Editing a minibinder against a YhcH/YjgK/YiaL family protein

The target is a YhcH/YjgK/YiaL family protein from the Bacteroidota/Chlorobiota group.

Target sequence: MTFLGGHDLTTLEAGRHDIDGDRLYAIVADDSARDDVNPLEAHRAYIDVQLAVTGSFPVLWRPLETCTMLRADYAADSDIILYDDMPSSLILLEPGTALVLHPNDAHAPQPPDVAVRKIVFKVSVKL

Starting binder: VNSNSSISRLENGEVIIDVDELLKPERKALEKALREFDKESPGLSEEERERIKKEILREAVRAMFKVLKKAIFEAIEERKRQ

Folding the sequences together gives this model.
């Protein structure tokens, strides 16, 4: 049981934080309830580790090898490819939990029901 | 070789990290540092107290990121075992 419940990480400013040069950085973001539905995305250069700091948010998931409905082809400057495929499962990411998403994990974090703080760690696949 | 007890696997092979469990020691250290600072001399202005508390928090978060970094790389390796 944590006595501060993640209050320490809520003190970070939103935006990018470098942890280990280009090998590992974090994006701190505050997200709120919206009507949007995010499509599945995948990355090639980085592994995502998504952490819910406060609140919960759903992450839709599908093995990339099964994705066939290309929405936007890979753009190297953003490291993103998008798909319109239906997800095969949903993971509700609870506060204090982080989910590891490799390049072969097509995923779609969805807007939360209640405002959340999240952190996305980016880990370079090189070396 | 040894697995981190904060790292586990879901049915589809996804790997999760229990960050609250992982960071318990660092959070306890932060709580202690803040409690000890609150006992400090009353000669500090409210502005100076807040500045120092922010510095204590910044240092604690840096320590937490070091622990998180190790766990993140271990979790990535856990996924590769399958």
């Amino acid at each position: 049981m944590t006595f501060l419940g993640g209050h320490d990480l809520t003190t970070l400013e939103a935006g990018r934080h470098d942890i280990d040069g280009d090998r590992l950085y974090a994006i701190v973001a505050d997200d709120s309830a919206r009507d949007d539905v995010n499509p599945l995305e995948a990355h090639r250069a980085y592994i995502d580790v998504q952490l819910a700091v406060t609140g919960s948010f759903p992450v839709l998931w599908r093995p990339l090898e099964t994705c066939t409905m290309l929405r936007a082809d890979y753009a190297a400057d953003s490291d993103i490819i998008l798909y319109d495929d239906m997800p095969s499962s949903l993971i509700l990411l609870e506060p204090g939990t982080a989910l590891v998403l490799h390049p072969n994990d097509a995923h779609a974090p969805q807007p939360p029901d209640v405002a959340v703080r999240k952190i996305v760690f980016k880990v370079s696949v090189k070396l | 070789v040894n697995s981190n007890s904060s790292i586990s696997r879901l049915e589809n092979g996804e790997v999760i990290i229990d960050v609250d469990e992982l960071l318990k020691p660092e959070r306890k250290a932060l709580e202690k540092a803040l409690r000890e600072f609150d006992k400090e001399s009353p000669g500090l202005s409210e502005e100076e107290r807040e500045r120092i508390k922010k510095e204590i928090l910044r240092e604690a978060v840096r320590a937490m990121f070091k622990v998180l970094k190790k766990a993140i790389f271990e979790a990535i390796e856990e996924r590769k075992r399958q």

All structures and outcomes here are computed, and none has been measured in an experiment.

Round 1. Is the V61I variant predicted to bind more strongly or more weakly than the starting design? Result: more strongly. Position 61, in the binder's third helix, rests against the target's L12 both before and after the edit. Isoleucine keeps valine's branched shape and adds a carbon, which probably fills this greasy contact more fully. V61I is carried forward.

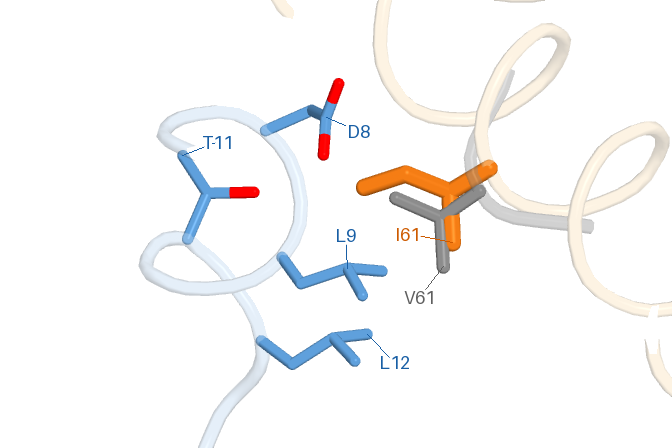
V61I near the target's D8, L9, T11 and L12, with the old side chain in gray, the new one in orange and target residues in blue. Each close-up shows one of several predicted models, with close polar atoms joined by dashes; some don't hold up in repeat predictions, and the text doesn't count them.

Round 2. Does I72V send predicted binding up, down or nowhere? Result: far down. In the best design so far, I72 reaches from the third helix to the target's V49 and F121, two hydrophobic strand residues. With valine, the model cannot place the binder reliably. Removing just one carbon may leave a gap where a close fit matters.

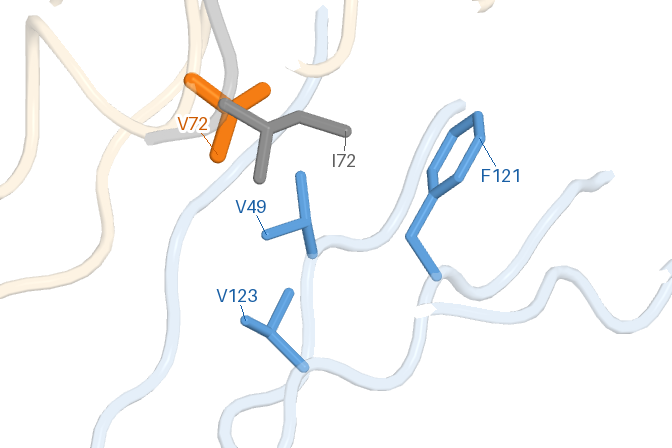
I72V, laid onto the earlier design's pose, with the target's V49, F121 and V123.

Round 3. After R35E, is the binder expected to attach better? Result: no, about as before. Position 35, in the second helix, has no lasting contact with the target as either arginine or glutamate, which likely explains why reversing its charge matters so little. The edit is not kept.

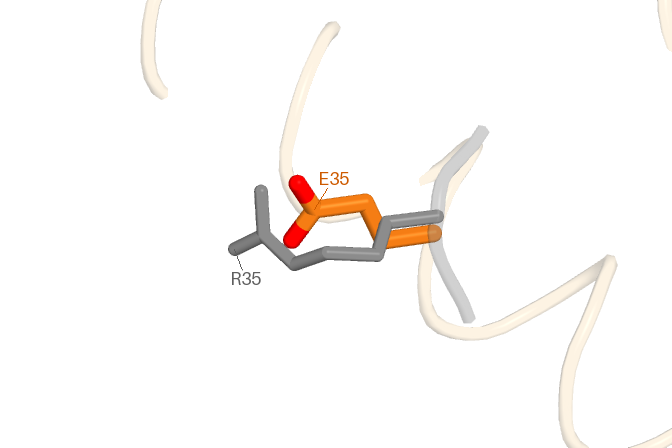
R35E, with no target residue close enough to draw.

Round 4. Is the V19L/E31D variant predicted to be affinity-enhancing, affinity-reducing or neutral? Result: strongly affinity-reducing. The binder's V19, in the second helix, lies against the target's L51 and makes a backbone hydrogen bond with G96, while E31 has no regular partner. The variant has no dependable binding pose. A longer leucine might crowd that backbone pairing, but this round cannot separate the two edits.

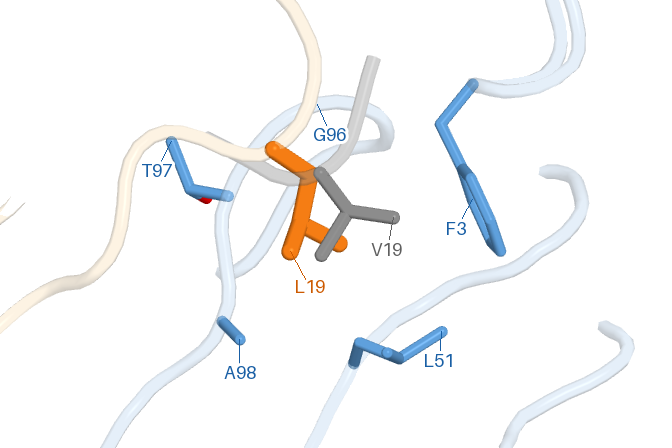
V19L among the target's F3, L51, G96, T97 and A98.

Round 5. Is the modelled effect of N12Q on affinity enhancing, neutral or detrimental? Result: detrimental. The binder's N12 sits in the loop between its two strands, against the target's W61. Glutamine keeps that contact, so the contacts alone do not explain the decline. Its extra length may suit the short loop less well, and asparagine stays.

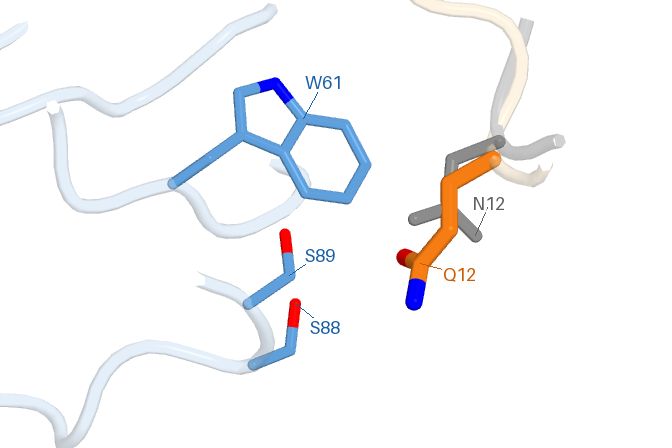
N12Q beside the target's W61, S88 and S89.

Round 6. Is the N12M variant a stronger or weaker predicted binder than the best design so far? Result: weaker. Methionine might seem a natural partner for a tryptophan, yet it only grazes the target's W61, where asparagine sits against it. Both longer replacements, one polar and one greasy, do worse, suggesting that this loop position favors asparagine's compact shape.

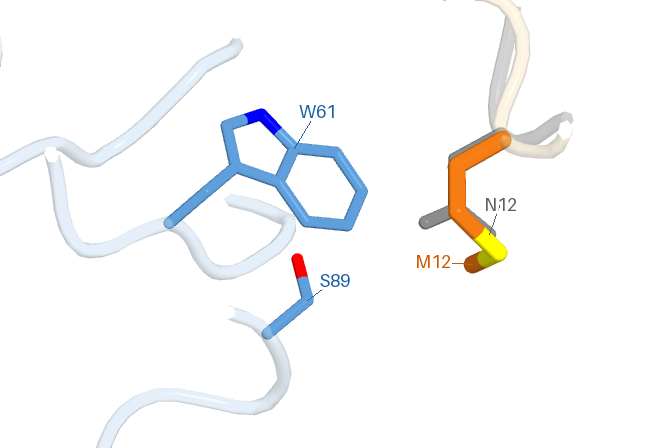
N12M with the target's W61 and S89.

Round 7. Up, down or flat: what does I17F/R27Y do to computed binding? Result: sharply down. I17, in the binder's second strand, pairs backbone to backbone with the target's A98. R27, in the second helix, lies against the target's D8 and forms a salt bridge with it. The variant's placement is uncertain. Phenylalanine could crowd the paired strands, and tyrosine cannot supply a positive charge, so either edit or both may be responsible.

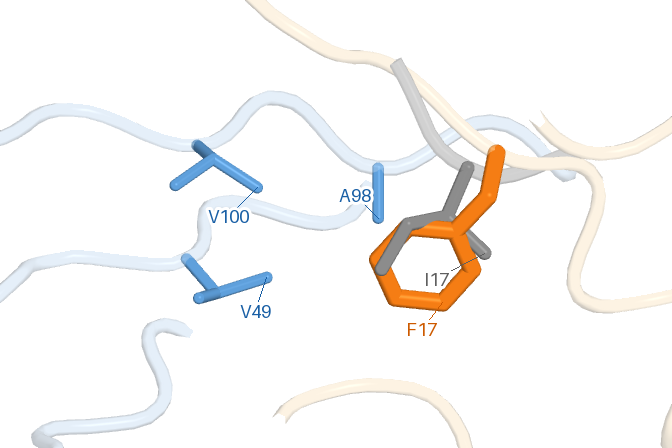
I17F near the target's V49, A98 and V100.

Round 8. Does the model have the binder attaching better after F65N? Result: no, far less well. F65 projects from the third helix onto the target's L12 and I19. With asparagine, no convincing complex emerges. A small polar amide probably cannot cover the hydrophobic surface that the aromatic ring does.

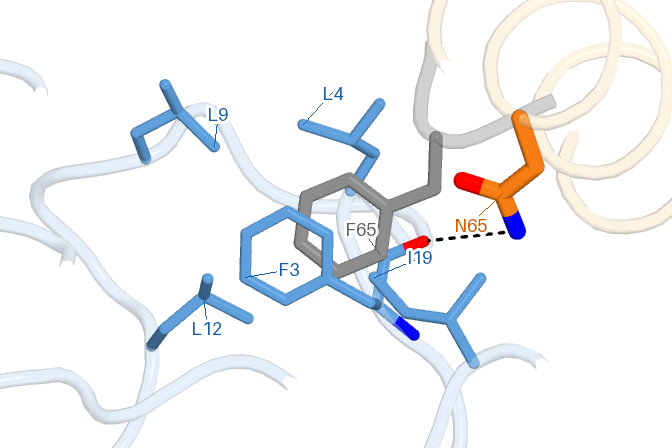
F65N among the target's F3, L4, L9, L12 and I19.

Round 9. Should we expect K69L to enhance affinity, reduce it or leave it alone? Result: the prediction is a large reduction. K69, in the third helix, does two jobs, lying along the target's D20 and L24 and forming a salt bridge with that aspartate. Leucine offers hydrophobic surface but no charge, and the binder's position becomes unclear. The missing charge pair is a plausible cause.

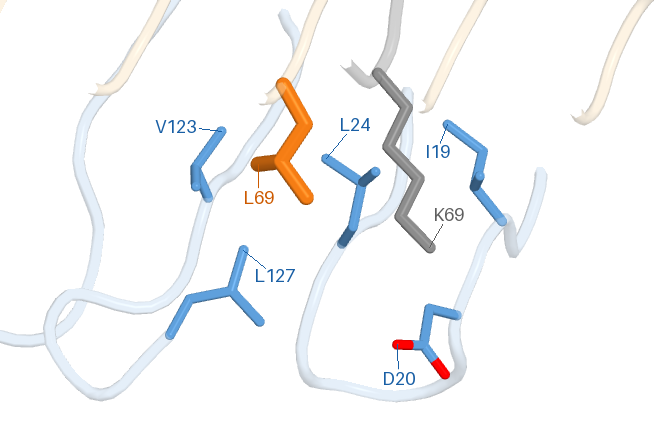
K69L with the target's I19, D20, L24, V123 and L127.

Round 10. How does I17T/E31A rate for predicted affinity: enhancing, neutral or detrimental? Result: severely detrimental. The binder's I17 hydrogen-bonds to the target's A98 through its backbone, whereas E31 has no consistent contact. The variant yields no trustworthy pose. Threonine is smaller and more polar than isoleucine, and may support the strand less well. Still, both substitutions at 17 come with a second edit, so its role remains an inference.

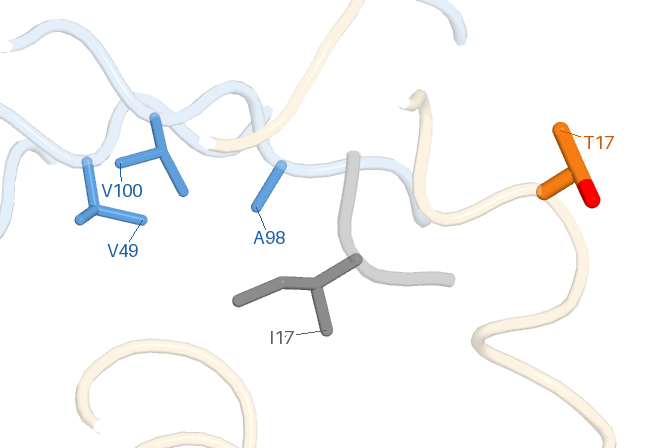
I17T, laid onto the earlier design's pose, near the target's V49, A98 and V100.

Round 11. Is E31D/M64Q modelled as a stronger or weaker binder than the best design so far? Result: stronger. In the third helix, M64 simply rests against the target's D8, while Q64 hydrogen-bonds to it. An amide is a natural partner for a carboxylate. D31 also brushes the target's M1 and T2, which E31 does not regularly reach. The hydrogen bond is an appealing explanation, but neither edit is tested alone, and both are carried forward. That D31 is tolerated here points to V19L as the likelier trouble in round 4.

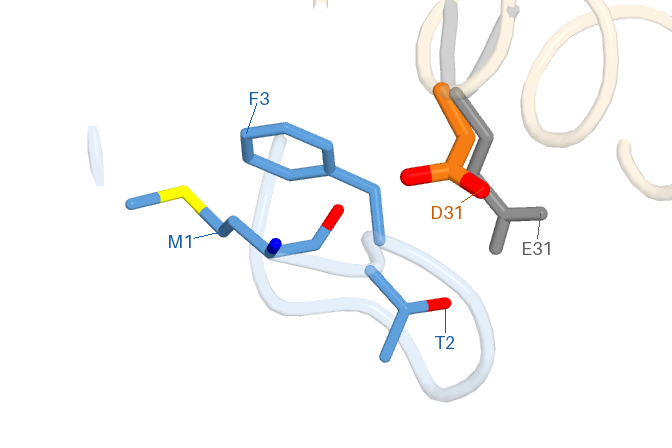
E31D near the target's M1, T2 and F3.

Round 12. With F73N, does predicted binding go up, go down or stay flat? Result: it goes down a long way. F73, in the third helix, leans on the target's R23 and V123. The asparagine variant finds no well-defined position on the target. As at binder position 65, a broad nonpolar ring seems to provide coverage that a short polar side chain cannot.

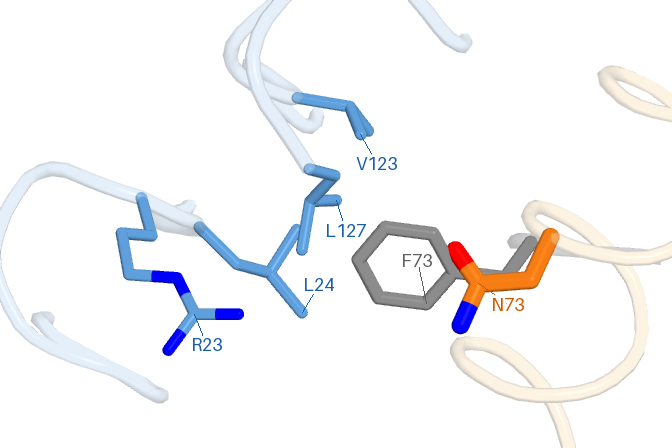
F73N with the target's R23, L24, V123 and L127.

Round 13. Is the binder predicted to hold on better after I76P? Result: no, much less well. I76 sits late in the third helix, against the target's I47 and V123. With proline, the model has little confidence in any arrangement. Proline shortens the side chain's reach and lacks the backbone NH that a helix needs, so it may disturb both the contact and the helix.

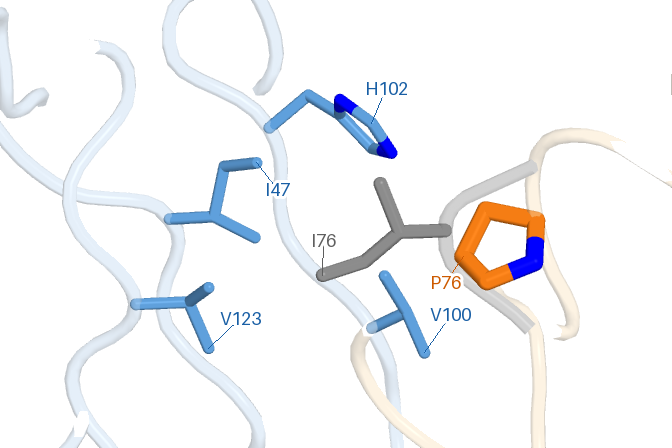
I76P, laid onto the earlier design's pose, with the target's I47, V100, H102 and V123.

Round 14. Does the I76E variant come out as affinity-enhancing, affinity-reducing or neutral in the predictions? Result: heavily affinity-reducing. Glutamate is comfortable in helices, but it would bring a charge to the target's nonpolar I47 and V123, and again the binding pose is unresolved. Together, the two substitutions suggest that the hydrophobic side chain itself matters here.

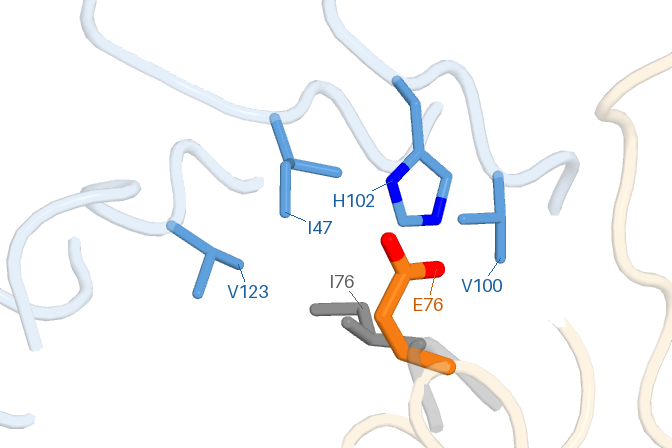
I76E, laid onto the earlier design's pose, with the target's I47, V100, H102 and V123.

Round 15. Is the computed effect of L30F on affinity enhancing, neutral or detrimental? Result: neutral. Leucine and phenylalanine at this second-helix position both meet the target's F3. Elsewhere, the binder's I61 trades its contact with the target's L12 for one with D8. The larger ring seems to rearrange the local fit without improving it, so leucine stays.

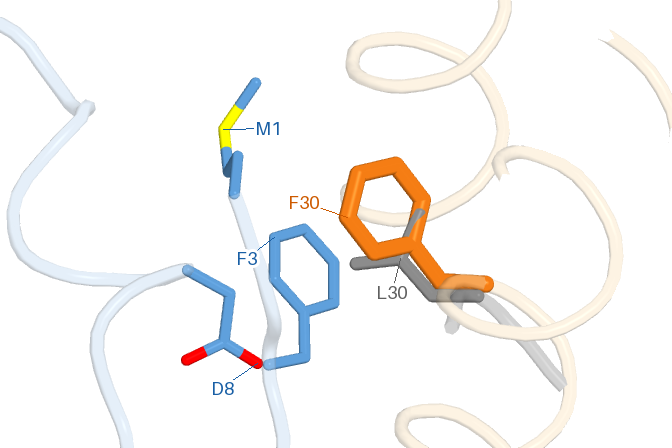
L30F near the target's M1, F3 and D8.

Round 16. Does E14L give a stronger or weaker predicted binder than the best design so far? Result: stronger. E14, in the binder's second strand, touches only the target's I91, while leucine reaches W61, I91 and L99. This hydrophobic cluster probably welcomes a nonpolar side chain more than a charged one. The binder's N12 also gains a hydrogen bond to the target's S89, and its K69 loses some contact with the target's D20 but keeps the salt bridge. E14L is carried forward.

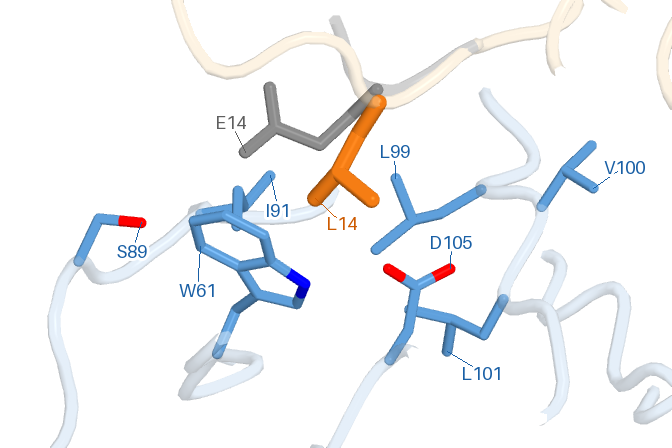
E14L among the target's W61, S89, I91, L99, V100, L101 and D105.

Round 17. Up, down or flat: how does D38E affect modelled binding? Result: flat. Neither acid at this second-helix position makes a persistent contact with the target, so the extra carbon presumably has little to act on. The edit is not kept.

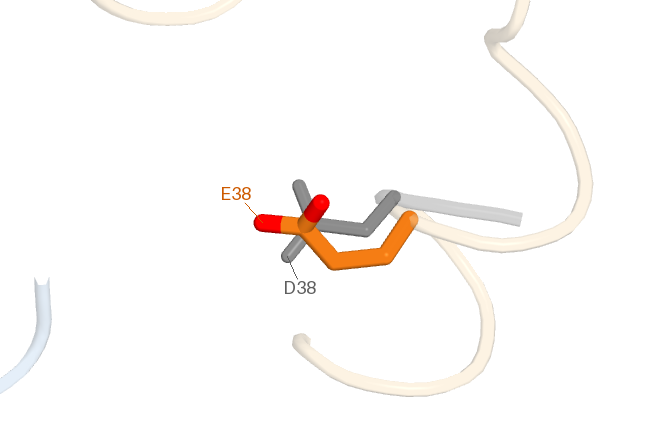
D38E, with no target residue near enough to show.

The best design overall is the one from round 16, carrying E14L/E31D/V61I/M64Q. It is predicted to bind far better than the starting design, with a confidently modelled interface.

Final binder: VNSNSSISRLENGLVIIDVDELLKPERKALDKALREFDKESPGLSEEERERIKKEILREAIRAQFKVLKKAIFEAIEERKRQ

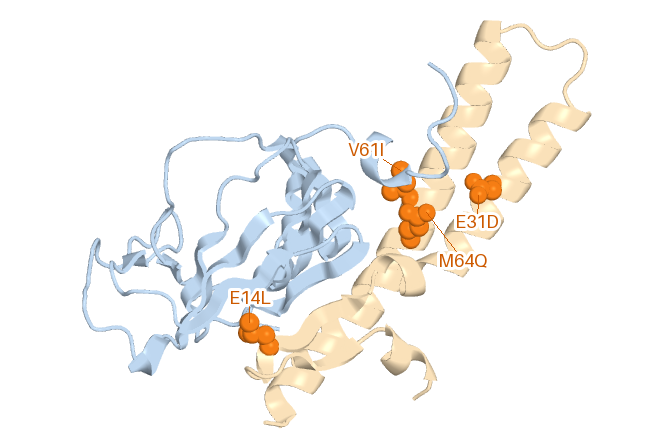
The final complex, with the target in pale blue, the binder in pale orange and the side chains that differ from the start as orange spheres.

What does this target want from a binder? The predictions favor a strand edge backed by close hydrophobic contacts. Binder residues V15, I17, V19 and D20 make backbone hydrogen bonds with the target's V100, A98 and G96. Beside them, leucine at binder position 14 covers the target's W61, I91 and L99, and a compact asparagine suits loop position 12.

Along the third helix, the predictions favor isoleucine at 61, 72 and 76 and phenylalanine at 65 and 73, facing the target's L12, I19, I47, V49, F121 and V123. Polar side chains belong opposite the target's acids: the final design pairs R27 and Q64 with the target's D8, K69 with its D20 and R79 with its D105, although only K69 is tested alone.

The changes to avoid are shrinking I72, making 65, 73 or 76 polar, putting proline at 76, removing the charge at 69 and lengthening residue 12. Positions 17, 19 and 27 call for caution, on the evidence of paired edits only. The swaps tried at 30, 35 and 38 make little predicted difference.